# Designing a nanobody against HPV27 E6

The site on protein E6 of human papillomavirus 27 poses a mixed chemical problem. Its helices expose phenylalanine, leucine and isoleucine side chains, with acidic and basic residues close by. A binder has to cover the oily surface while leaving the neighbouring charges either paired or in water. The binder here is a nanobody (VHH), numbered sequentially along its chain rather than by an antibody scheme.

Target sequence: MRTRAGMSEENPCPRNIFLLCKQYGLELEDLRLLCVYCRRALSDADVLAFAIKELSVVWRKGFPFGACGKCLIAAGKLRQYRHWHYSCYGDTVETETGIPIPQLFMRCYICHKPLSWEEKEALLVGNKRFHNISGRWTGHCMQCGSTCTAPDPASRTLH

Starting nanobody: QVQLVESGGGLVQPGGSLRLSCAASGFTISDAYMTWVRQAPGKGPEWIAVILPTGMIFRTDSTKGRFTISRDNAKNTLYLQMTSLKPEDTALYYCAKLRKGSLHLEYRGPGTQVTVSS

Folding the sequences together gives this model.
Amino acid sequence: MRTRAGMSEENPCPRNIFLLCKQYGLELEDLRLLCVYCRRALSDADVLAFAIKELSVVWRKGFPFGACGKCLIAAGKLRQYRHWHYSCYGDTVETETGIPIPQLFMRCYICHKPLSWEEKEALLVGNKRFHNISGRWTGHCMQCGSTCTAPDPASRTLH
Amino acid sequence: QVQLVESGGGLVQPGGSLRLSCAASGFTISDAYMTWVRQAPGKGPEWIAVILPTGMIFRTDSTKGRFTISRDNAKNTLYLQMTSLKPEDTALYYCAKLRKGSLHLEYRGPGTQVTVSS
């Protein structure tokens, strides 16, 4: 079976936004995506934020979608309300996953950015709980944790 | 210790070119999201371009086609090539390292002044 030079036999519906750009010969600034939630075109800032947060492209009926910042926040609030399972301190998270917190991949449950090891350490030092939402461990990032309105998923109150 | 030091600014006539440099130490720039930001007197900061660890770039419309972000990983140095400079490009230019997963600036340098006038 022949394989052409430069042709990828990789996933035709890549979920990695950088791979999507590479497969179509686009720079990130030229990529045009719709939001999977509101169906409006992502602004340049939304595309950049989506890429920096390392979020996964969603494919619906053969079309790729991202998510805009406003809809990510709204979807996160709903996910907390509907899919919070329980909360615990970091030692329990480490016991249940078998992975030390600095090495465990986590996202902010509010803005969905990946947490740095420093952000996870700040949650440990501050004696903050981690939250299992949709079967994934989460905490707040520094920016989201600094707001006085940051919700606690264990309260199950929408804000 | 993270340090960012910009150089290459100065006075230039309209239509001219400059290349700004940003020497980084205390971290590897190819592992980071790096950006150039400018701030003109009396205005808020304006980001210009981002280079991702993959080497992909993202530029703002206002300087797209005139300004190009790049890096030299062996020298751990970020660059901004500016061409077709205009008086409205007059500003203090900083390089910065973004906080993981966000557009928030984690570290920034002191900046280098670019002045475009006759």

All structures and effects on binding are a prediction model's guesses, presumably reasonable but not measured. Each design is built on and compared with the reference, the best design so far, which at first is the starting nanobody.

## Design 1: Y33L + G101Q

With Y33L in CDR1 and G101Q in CDR3, predicted binding is much weaker. In the reference, the binder's Tyr33 rests on target Ile52, while its Gly101 only grazes target Ile52, Lys53, Lys113 and Pro114. The changed nanobody has no reliable placement, so the cost could come from removing the ring, replacing the flexible glycine, or both.

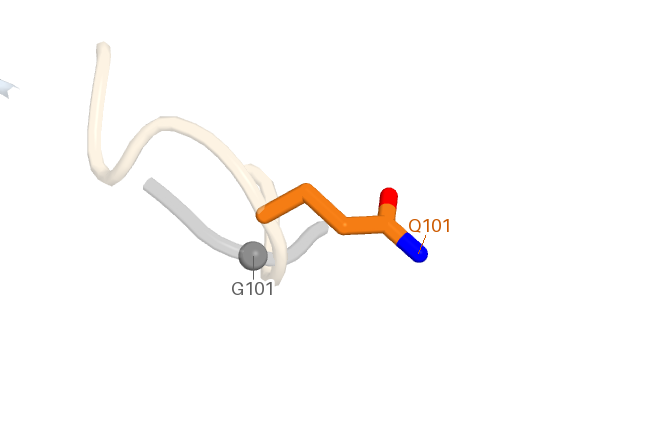
G101Q with the old binder overlaid on the new pose, the old side chain gray and the new one orange; target residues, blue in close-ups, are too distant to be drawn here. Only one of the repeated predictions is pictured each time, with dashes for its possible hydrogen bonds; the text counts only contacts that most of the models share.

## Design 2: M56R

M56R in CDR2 is predicted to destabilize the complex greatly. The binder's Met56 lies against target Phe18, Cys21, Glu27 and Leu28, but with arginine no dependable pose emerges. Although a glutamate is nearby, this patch is largely nonpolar and probably cannot accommodate a long, charged side chain.

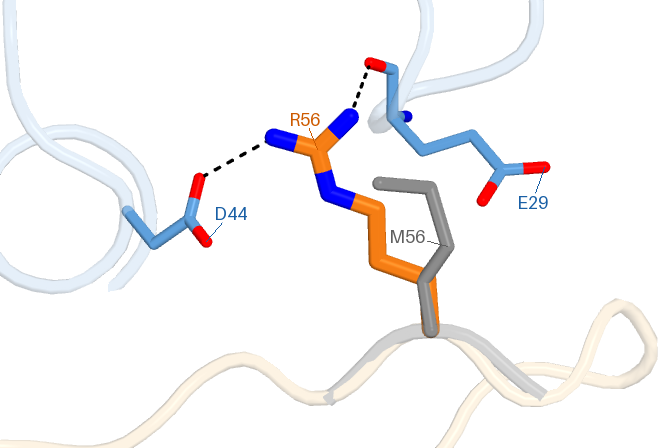
M56R with target Glu29 and Asp44, the old binder overlaid on the new pose.

## Design 3: T54S + R59Y

Predicted affinity falls sharply with T54S + R59Y, both in CDR2. The binder's Thr54 merely brushes target Phe18, whereas its Arg59 holds target Glu29 through packing, a backbone hydrogen bond and a salt bridge. The new complex cannot be modelled with confidence. Tyrosine cannot form that salt bridge, which makes R59Y the likelier cause, though the changes are not separated.

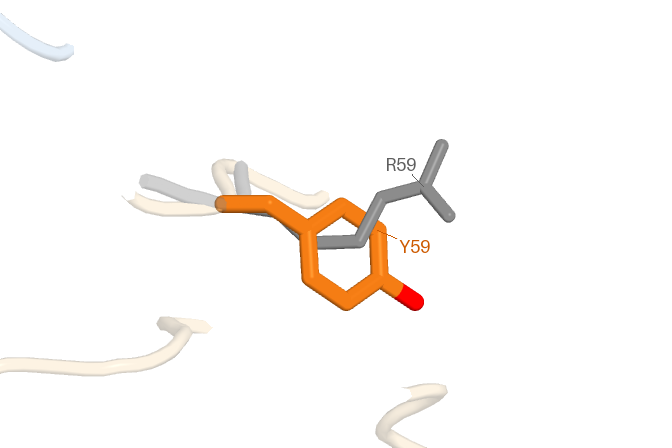
R59Y, with the old binder overlaid on the new pose.

## Design 4: I57L

I57L in CDR2 makes predicted binding slightly stronger, and this design becomes the reference. The binder's Ile57 has only marginal contact with target Glu27, Leu28 and Glu29, while Leu57 makes a backbone hydrogen bond to Glu27. Moving the side-chain branch away from the main chain may let the backbone settle a little better.

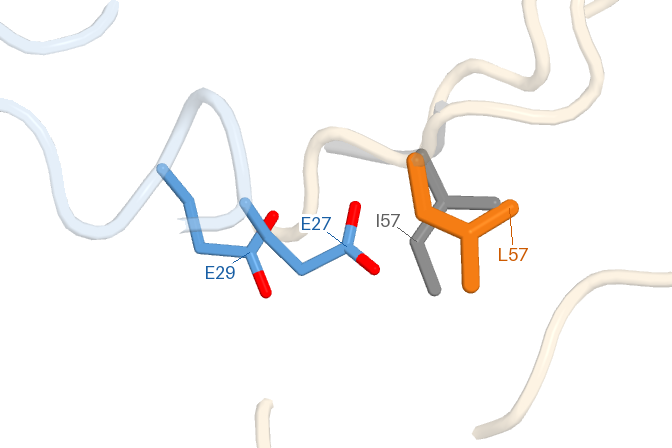
I57L beside target Glu27 and Glu29.

## Design 5: L52V + R59K

The CDR2 pair L52V + R59K is predicted to destabilize the complex. The binder's Val52 still meets target Phe18, and its Lys59 keeps the packing and backbone hydrogen bond with target Glu29, but the salt bridge is gone. Among other shifts, binder Met56 leaves target Phe18 as binder Tyr33 reaches it. Positive charge alone may not replace arginine's reach and geometry, although the smaller valine could also contribute.

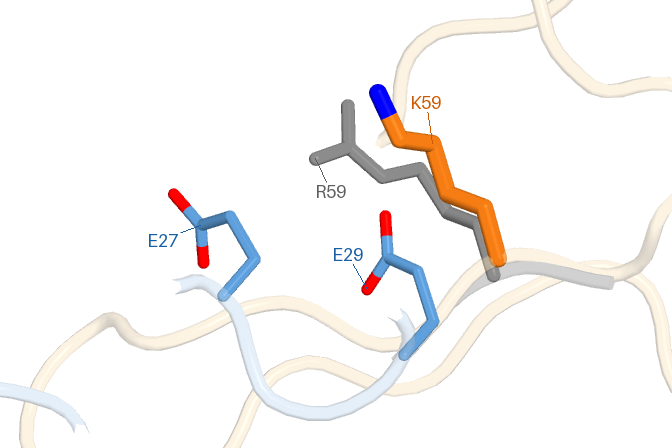
R59K beside target Glu27 and Glu29.

## Design 6: L103W + H104Q

Predicted binding is far weaker after L103W + H104Q in CDR3. The binder's Leu103 sits on target Leu48, Ala49 and Ile52, and its His104 hydrogen-bonds to target Gln143. The changed nanobody adopts a different pose, with Trp103 against target Phe18, Leu28 and Leu48, and its Gln104 has no lasting partner. The indole may be too large for the place that leucine fills.

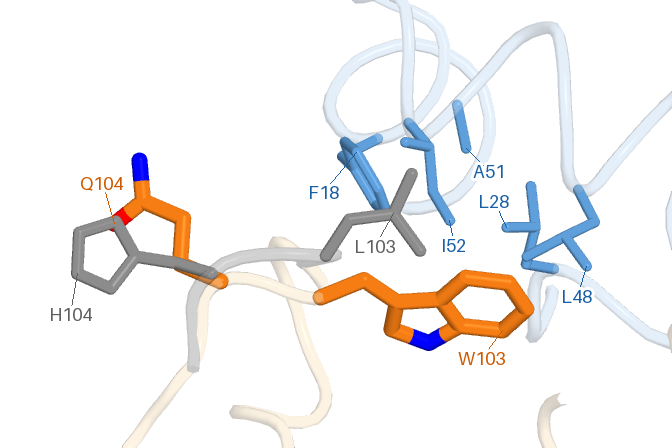
L103W + H104Q with target Phe18, Leu28, Leu48, Ala51 and Ile52, the old binder overlaid on the new pose.

## Design 7: R59N

With R59N alone, predicted affinity falls steeply. The binder's Arg59 pairs with target Glu29 in the reference, and the asparagine version finds no convincing pose. This single change shows that the position matters, presumably because a short, neutral amide cannot supply the ion pair.

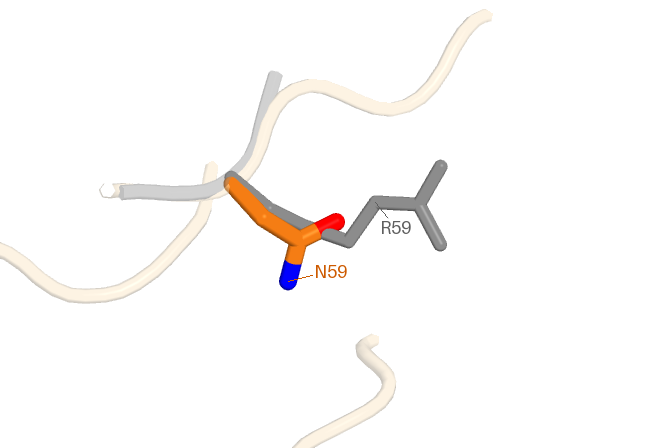
R59N, with the old binder overlaid on the new pose.

## Design 8: L52Y + F58A

L52Y + F58A in CDR2 is predicted to destabilize the complex severely. The binder's Leu52 touches target Phe18, and its Phe58 lies among target Leu28, Glu29, Asp44, Val47 and Leu48. The new pose is too uncertain to read. Alanine would leave most of the ring's space empty, a plausible cause, but the tyrosine may carry its own cost.

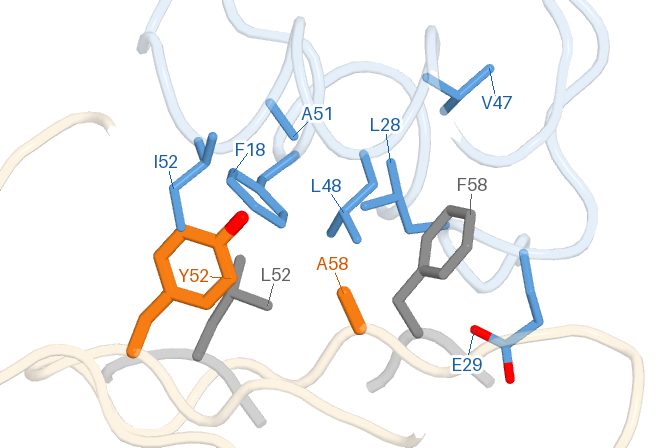
L52Y + F58A with target Phe18, Leu28, Glu29, Val47, Leu48, Ala51 and Ile52.

## Design 9: L57T + G101Y

Predicted affinity rises with L57T in CDR2 and G101Y in CDR3, and both pass into the reference. Where glycine hardly reaches the target, the binder's Tyr101 lies against target Glu54, Lys113 and Pro114. A flat ring suits the surfaces of a proline and a lysine's carbon chain.

Meanwhile, backbone hydrogen bonds disappear between binder position 57 and target Glu27, and between binder Lys100 and target Lys113. The new packing probably outweighs these losses, though neither change is tested alone.

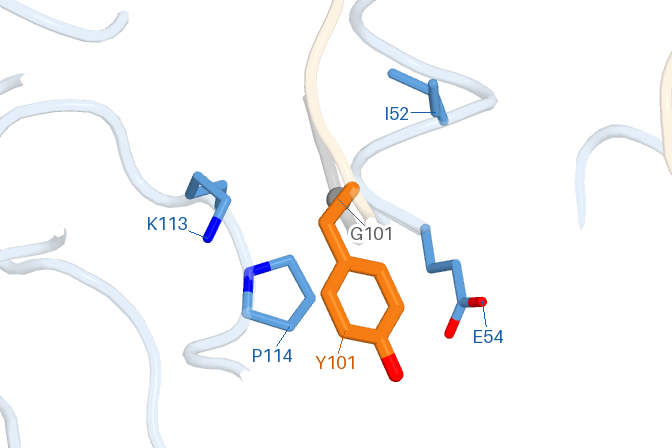
G101Y with target Ile52, Glu54, Lys113 and Pro114.

## Design 10: V50F + M56S + F58S + K100Y

Combining V50F + M56S + F58S in CDR2 with K100Y in CDR3 leaves predicted binding much weaker. In the reference, binder Val50 and Phe58 both touch target Leu48, binder Met56 covers target Phe18, and binder Lys100 only skims target Lys113. No trustworthy pose remains. The serines remove much nonpolar surface and the new phenylalanine may crowd its neighbours, but these effects cannot be told apart.

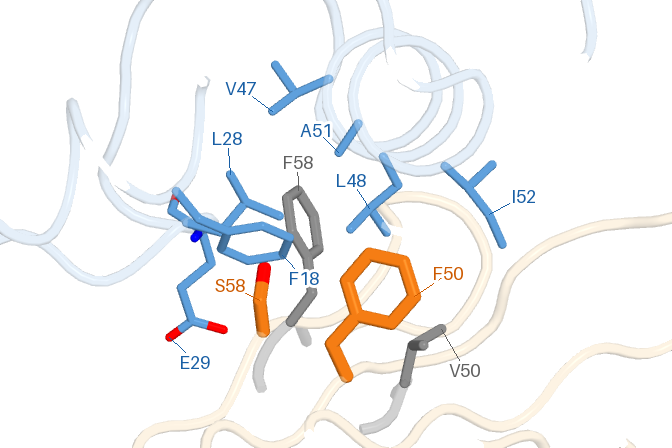
V50F + F58S with target Phe18, Leu28, Glu29, Val47, Leu48, Ala51 and Ile52.

## Design 11: V50K + R99V

V50K in CDR2 with R99V in CDR3 causes a large fall in predicted affinity. The binder's Lys50 contacts target Leu48 as valine does, but packing is lost between binder Trp47 and target Leu48, and between binder Phe58 and target Val47. Binder position 99 goes from faint contact to none that persists. Placing a charge against a hydrophobic surface seems the more likely problem.

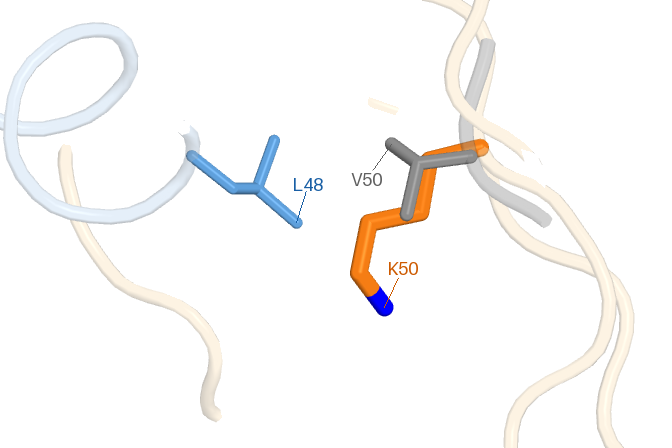
V50K beside target Leu48.

## Design 12: L52F + M56N + R99Y + L103M

L52F + M56N in CDR2 and R99Y + L103M in CDR3 are together predicted to stabilize the complex, and all four enter the reference. The binder's Leu52 reaches only target Phe18, whereas Phe52 also spans target Leu48, Ala51 and Ile52.

The other changes add no contacts. Binder Asn56 keeps target Phe18 but releases Cys21 and Glu27, binder Met103 keeps target Leu48 and Ile52 but releases Ala49, and binder Tyr99 has no consistent partner. A ring bridging the hydrophobic patch is therefore an attractive explanation, but no design isolates it.

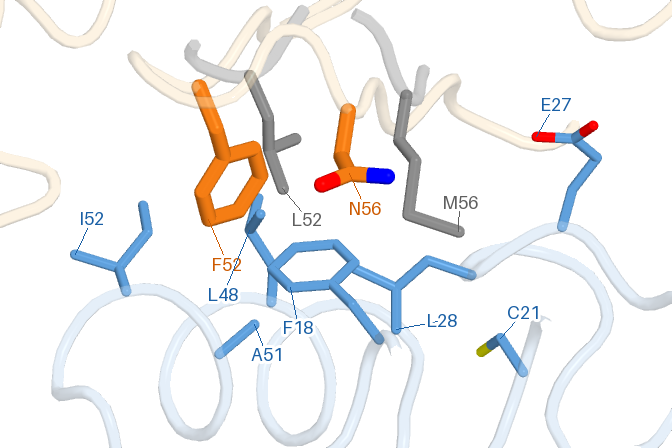
L52F + M56N with target Phe18, Cys21, Glu27, Leu28, Leu48, Ala51 and Ile52.

## Design 13: M103F

Predicted binding is weaker with M103F in CDR3. The binder's Phe103 retains methionine's contacts with target Leu48 and Ile52 and adds Ala49, while binder Tyr33 gains a hydrogen bond to target Glu54. These gains do not explain the result. One clue is that the binder's framework Trp47 loses target Leu48, so the rigid ring may disturb the packing nearby.

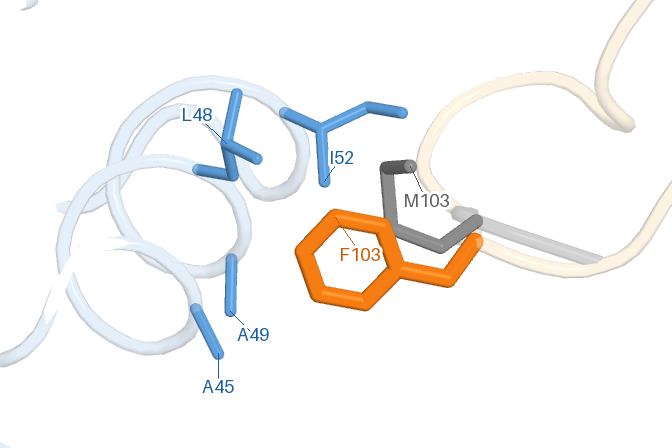
M103F with target Ala45, Leu48, Ala49 and Ile52.

## Design 14: M103L + H104D

M103L + H104D leaves predicted affinity essentially unchanged, so the reference stays. The binder's Leu103 adds target Ala49 to the contacts methionine makes, and its Asp104 hydrogen-bonds to target Gln143, which histidine only touches in the reference. Unless opposing effects cancel, both replacements are tolerated. An added hydrogen bond need not help, since its partners must give up bonds to water.

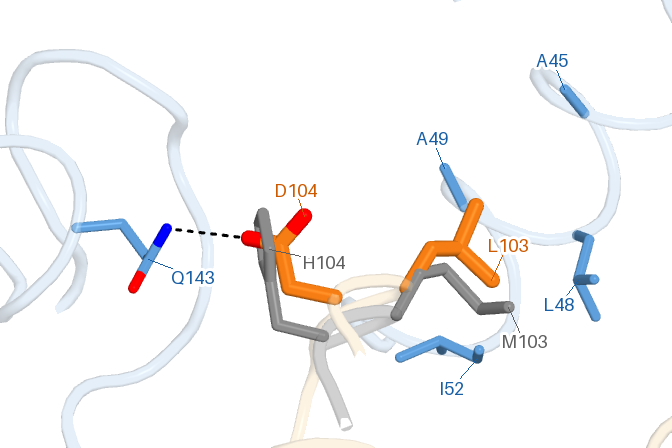
M103L + H104D with target Ala45, Leu48, Ala49, Ile52 and Gln143.

## Design 15: N56M + M103F

With N56M + M103F, predicted affinity falls. The binder's Met56 reaches target Cys21 as well as Phe18, and its Phe103 stays on target Leu48 and Ile52. However, binder Trp47 again loses target Leu48, and binder His104 leaves target Gln143. Restoring methionine at position 56 evidently does not offset the cost of M103F seen in design 13.

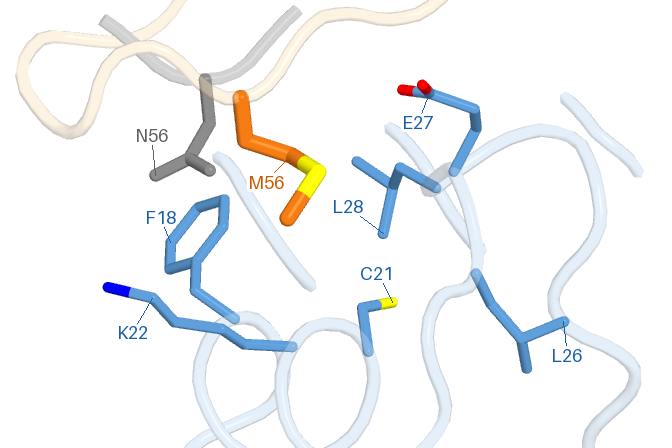
N56M with target Phe18, Cys21, Lys22, Leu26, Glu27 and Leu28.

## Design 16: R59E + M103V

R59E + M103V is predicted to destabilize the complex greatly. In the reference, binder Arg59 pairs with target Glu29 and binder Met103 covers target Leu48 and Ile52. The changed nanobody cannot be placed reliably. Glutamate would turn an attraction into a repulsion, consistent with the other losses at position 59, and the shorter valine may add to the cost.

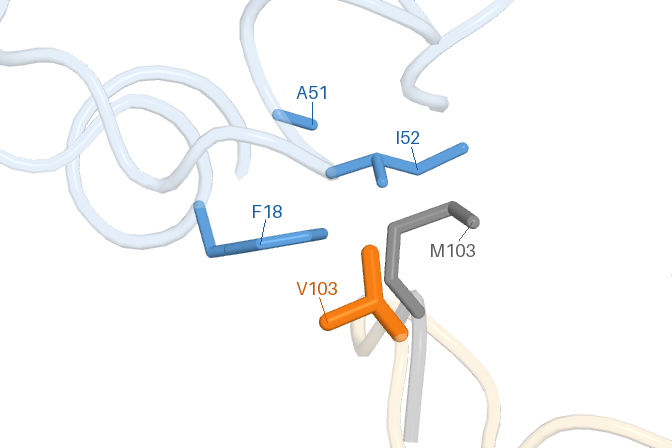
M103V with target Phe18, Ala51 and Ile52, the old binder overlaid on the new pose.

## Design 17: Y101K

Y101K in CDR3 makes predicted binding far weaker. The binder's Tyr101 rests on target Glu54, Lys113 and Pro114, and with lysine no credible pose is found. Glycine supports a pose in earlier designs, so loss of the ring may not be the whole cause. A positive charge beside target Lys113 is probably unfavorable too.

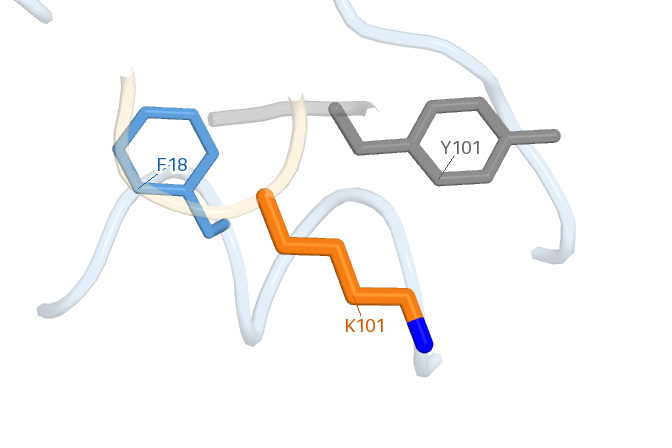
Y101K with target Phe18, the old binder overlaid on the new pose.

## Design 18: F58W + M103F

Predicted affinity falls with F58W + M103F. The binder's Trp58 keeps target Leu28, Glu29 and Leu48 but loses Asp44 and Val47, while its Phe103 adds target Ala49. Binder Trp47 and Val50 both come away from target Leu48, suggesting that the larger rings hold the surfaces apart. Because M103F is unfavorable by itself, the effect of F58W remains uncertain.

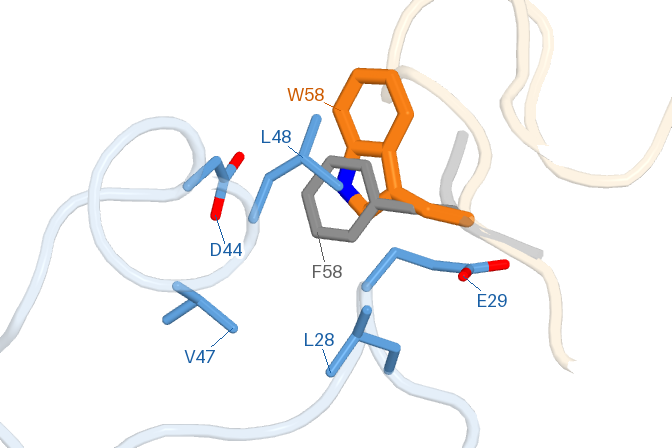
F58W with target Leu28, Glu29, Asp44, Val47 and Leu48.

## The resulting nanobody

Design 12 is the best overall, with a confidently modelled interface and much stronger predicted binding than the start. It differs from the starting nanobody by L52F + M56N + I57T + R99Y + G101Y + L103M.

Final sequence: QVQLVESGGGLVQPGGSLRLSCAASGFTISDAYMTWVRQAPGKGPEWIAVIFPTGNTFRTDSTKGRFTISRDNAKNTLYLQMTSLKPEDTALYYCAKLYKYSMHLEYRGPGTQVTVSS

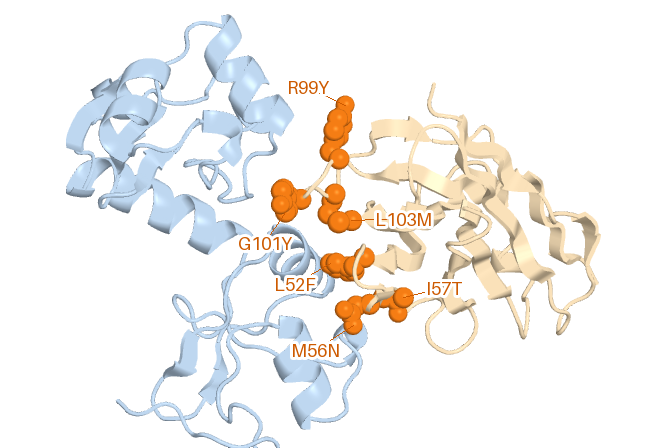
The whole final complex, with the target pale blue, the binder pale orange and the side chains that differ from the start as orange spheres.

## What this target wants from a binder

The predictions favor a closely fitted nonpolar cover over target Phe18, Leu28, Val47, Leu48 and Ile52. The binder supplies it with the rings of Phe52 and Phe58, supported by Tyr33, Trp47, a small Val50, and methionine or leucine at position 103.

Around that core, they favor binder Arg59 paired with target Glu29, and binder Tyr101 against target Glu54, Lys113 and Pro114. Single changes support the importance of both. Binder positions 56, 57 and 104 appear more permissive, accepting methionine or asparagine at 56, isoleucine, leucine or threonine at 57, and histidine or aspartate at 104.

The clearest things to avoid in the binder are arginine at 56, lysine at 101, phenylalanine at 103 and the loss of Arg59. Lysine at 50, tryptophan at 103 and small residues at 58 also look unfavorable, though they appear only alongside other changes. Across this site, predicted affinity seems to depend more on fit and charge placement than on added bulk.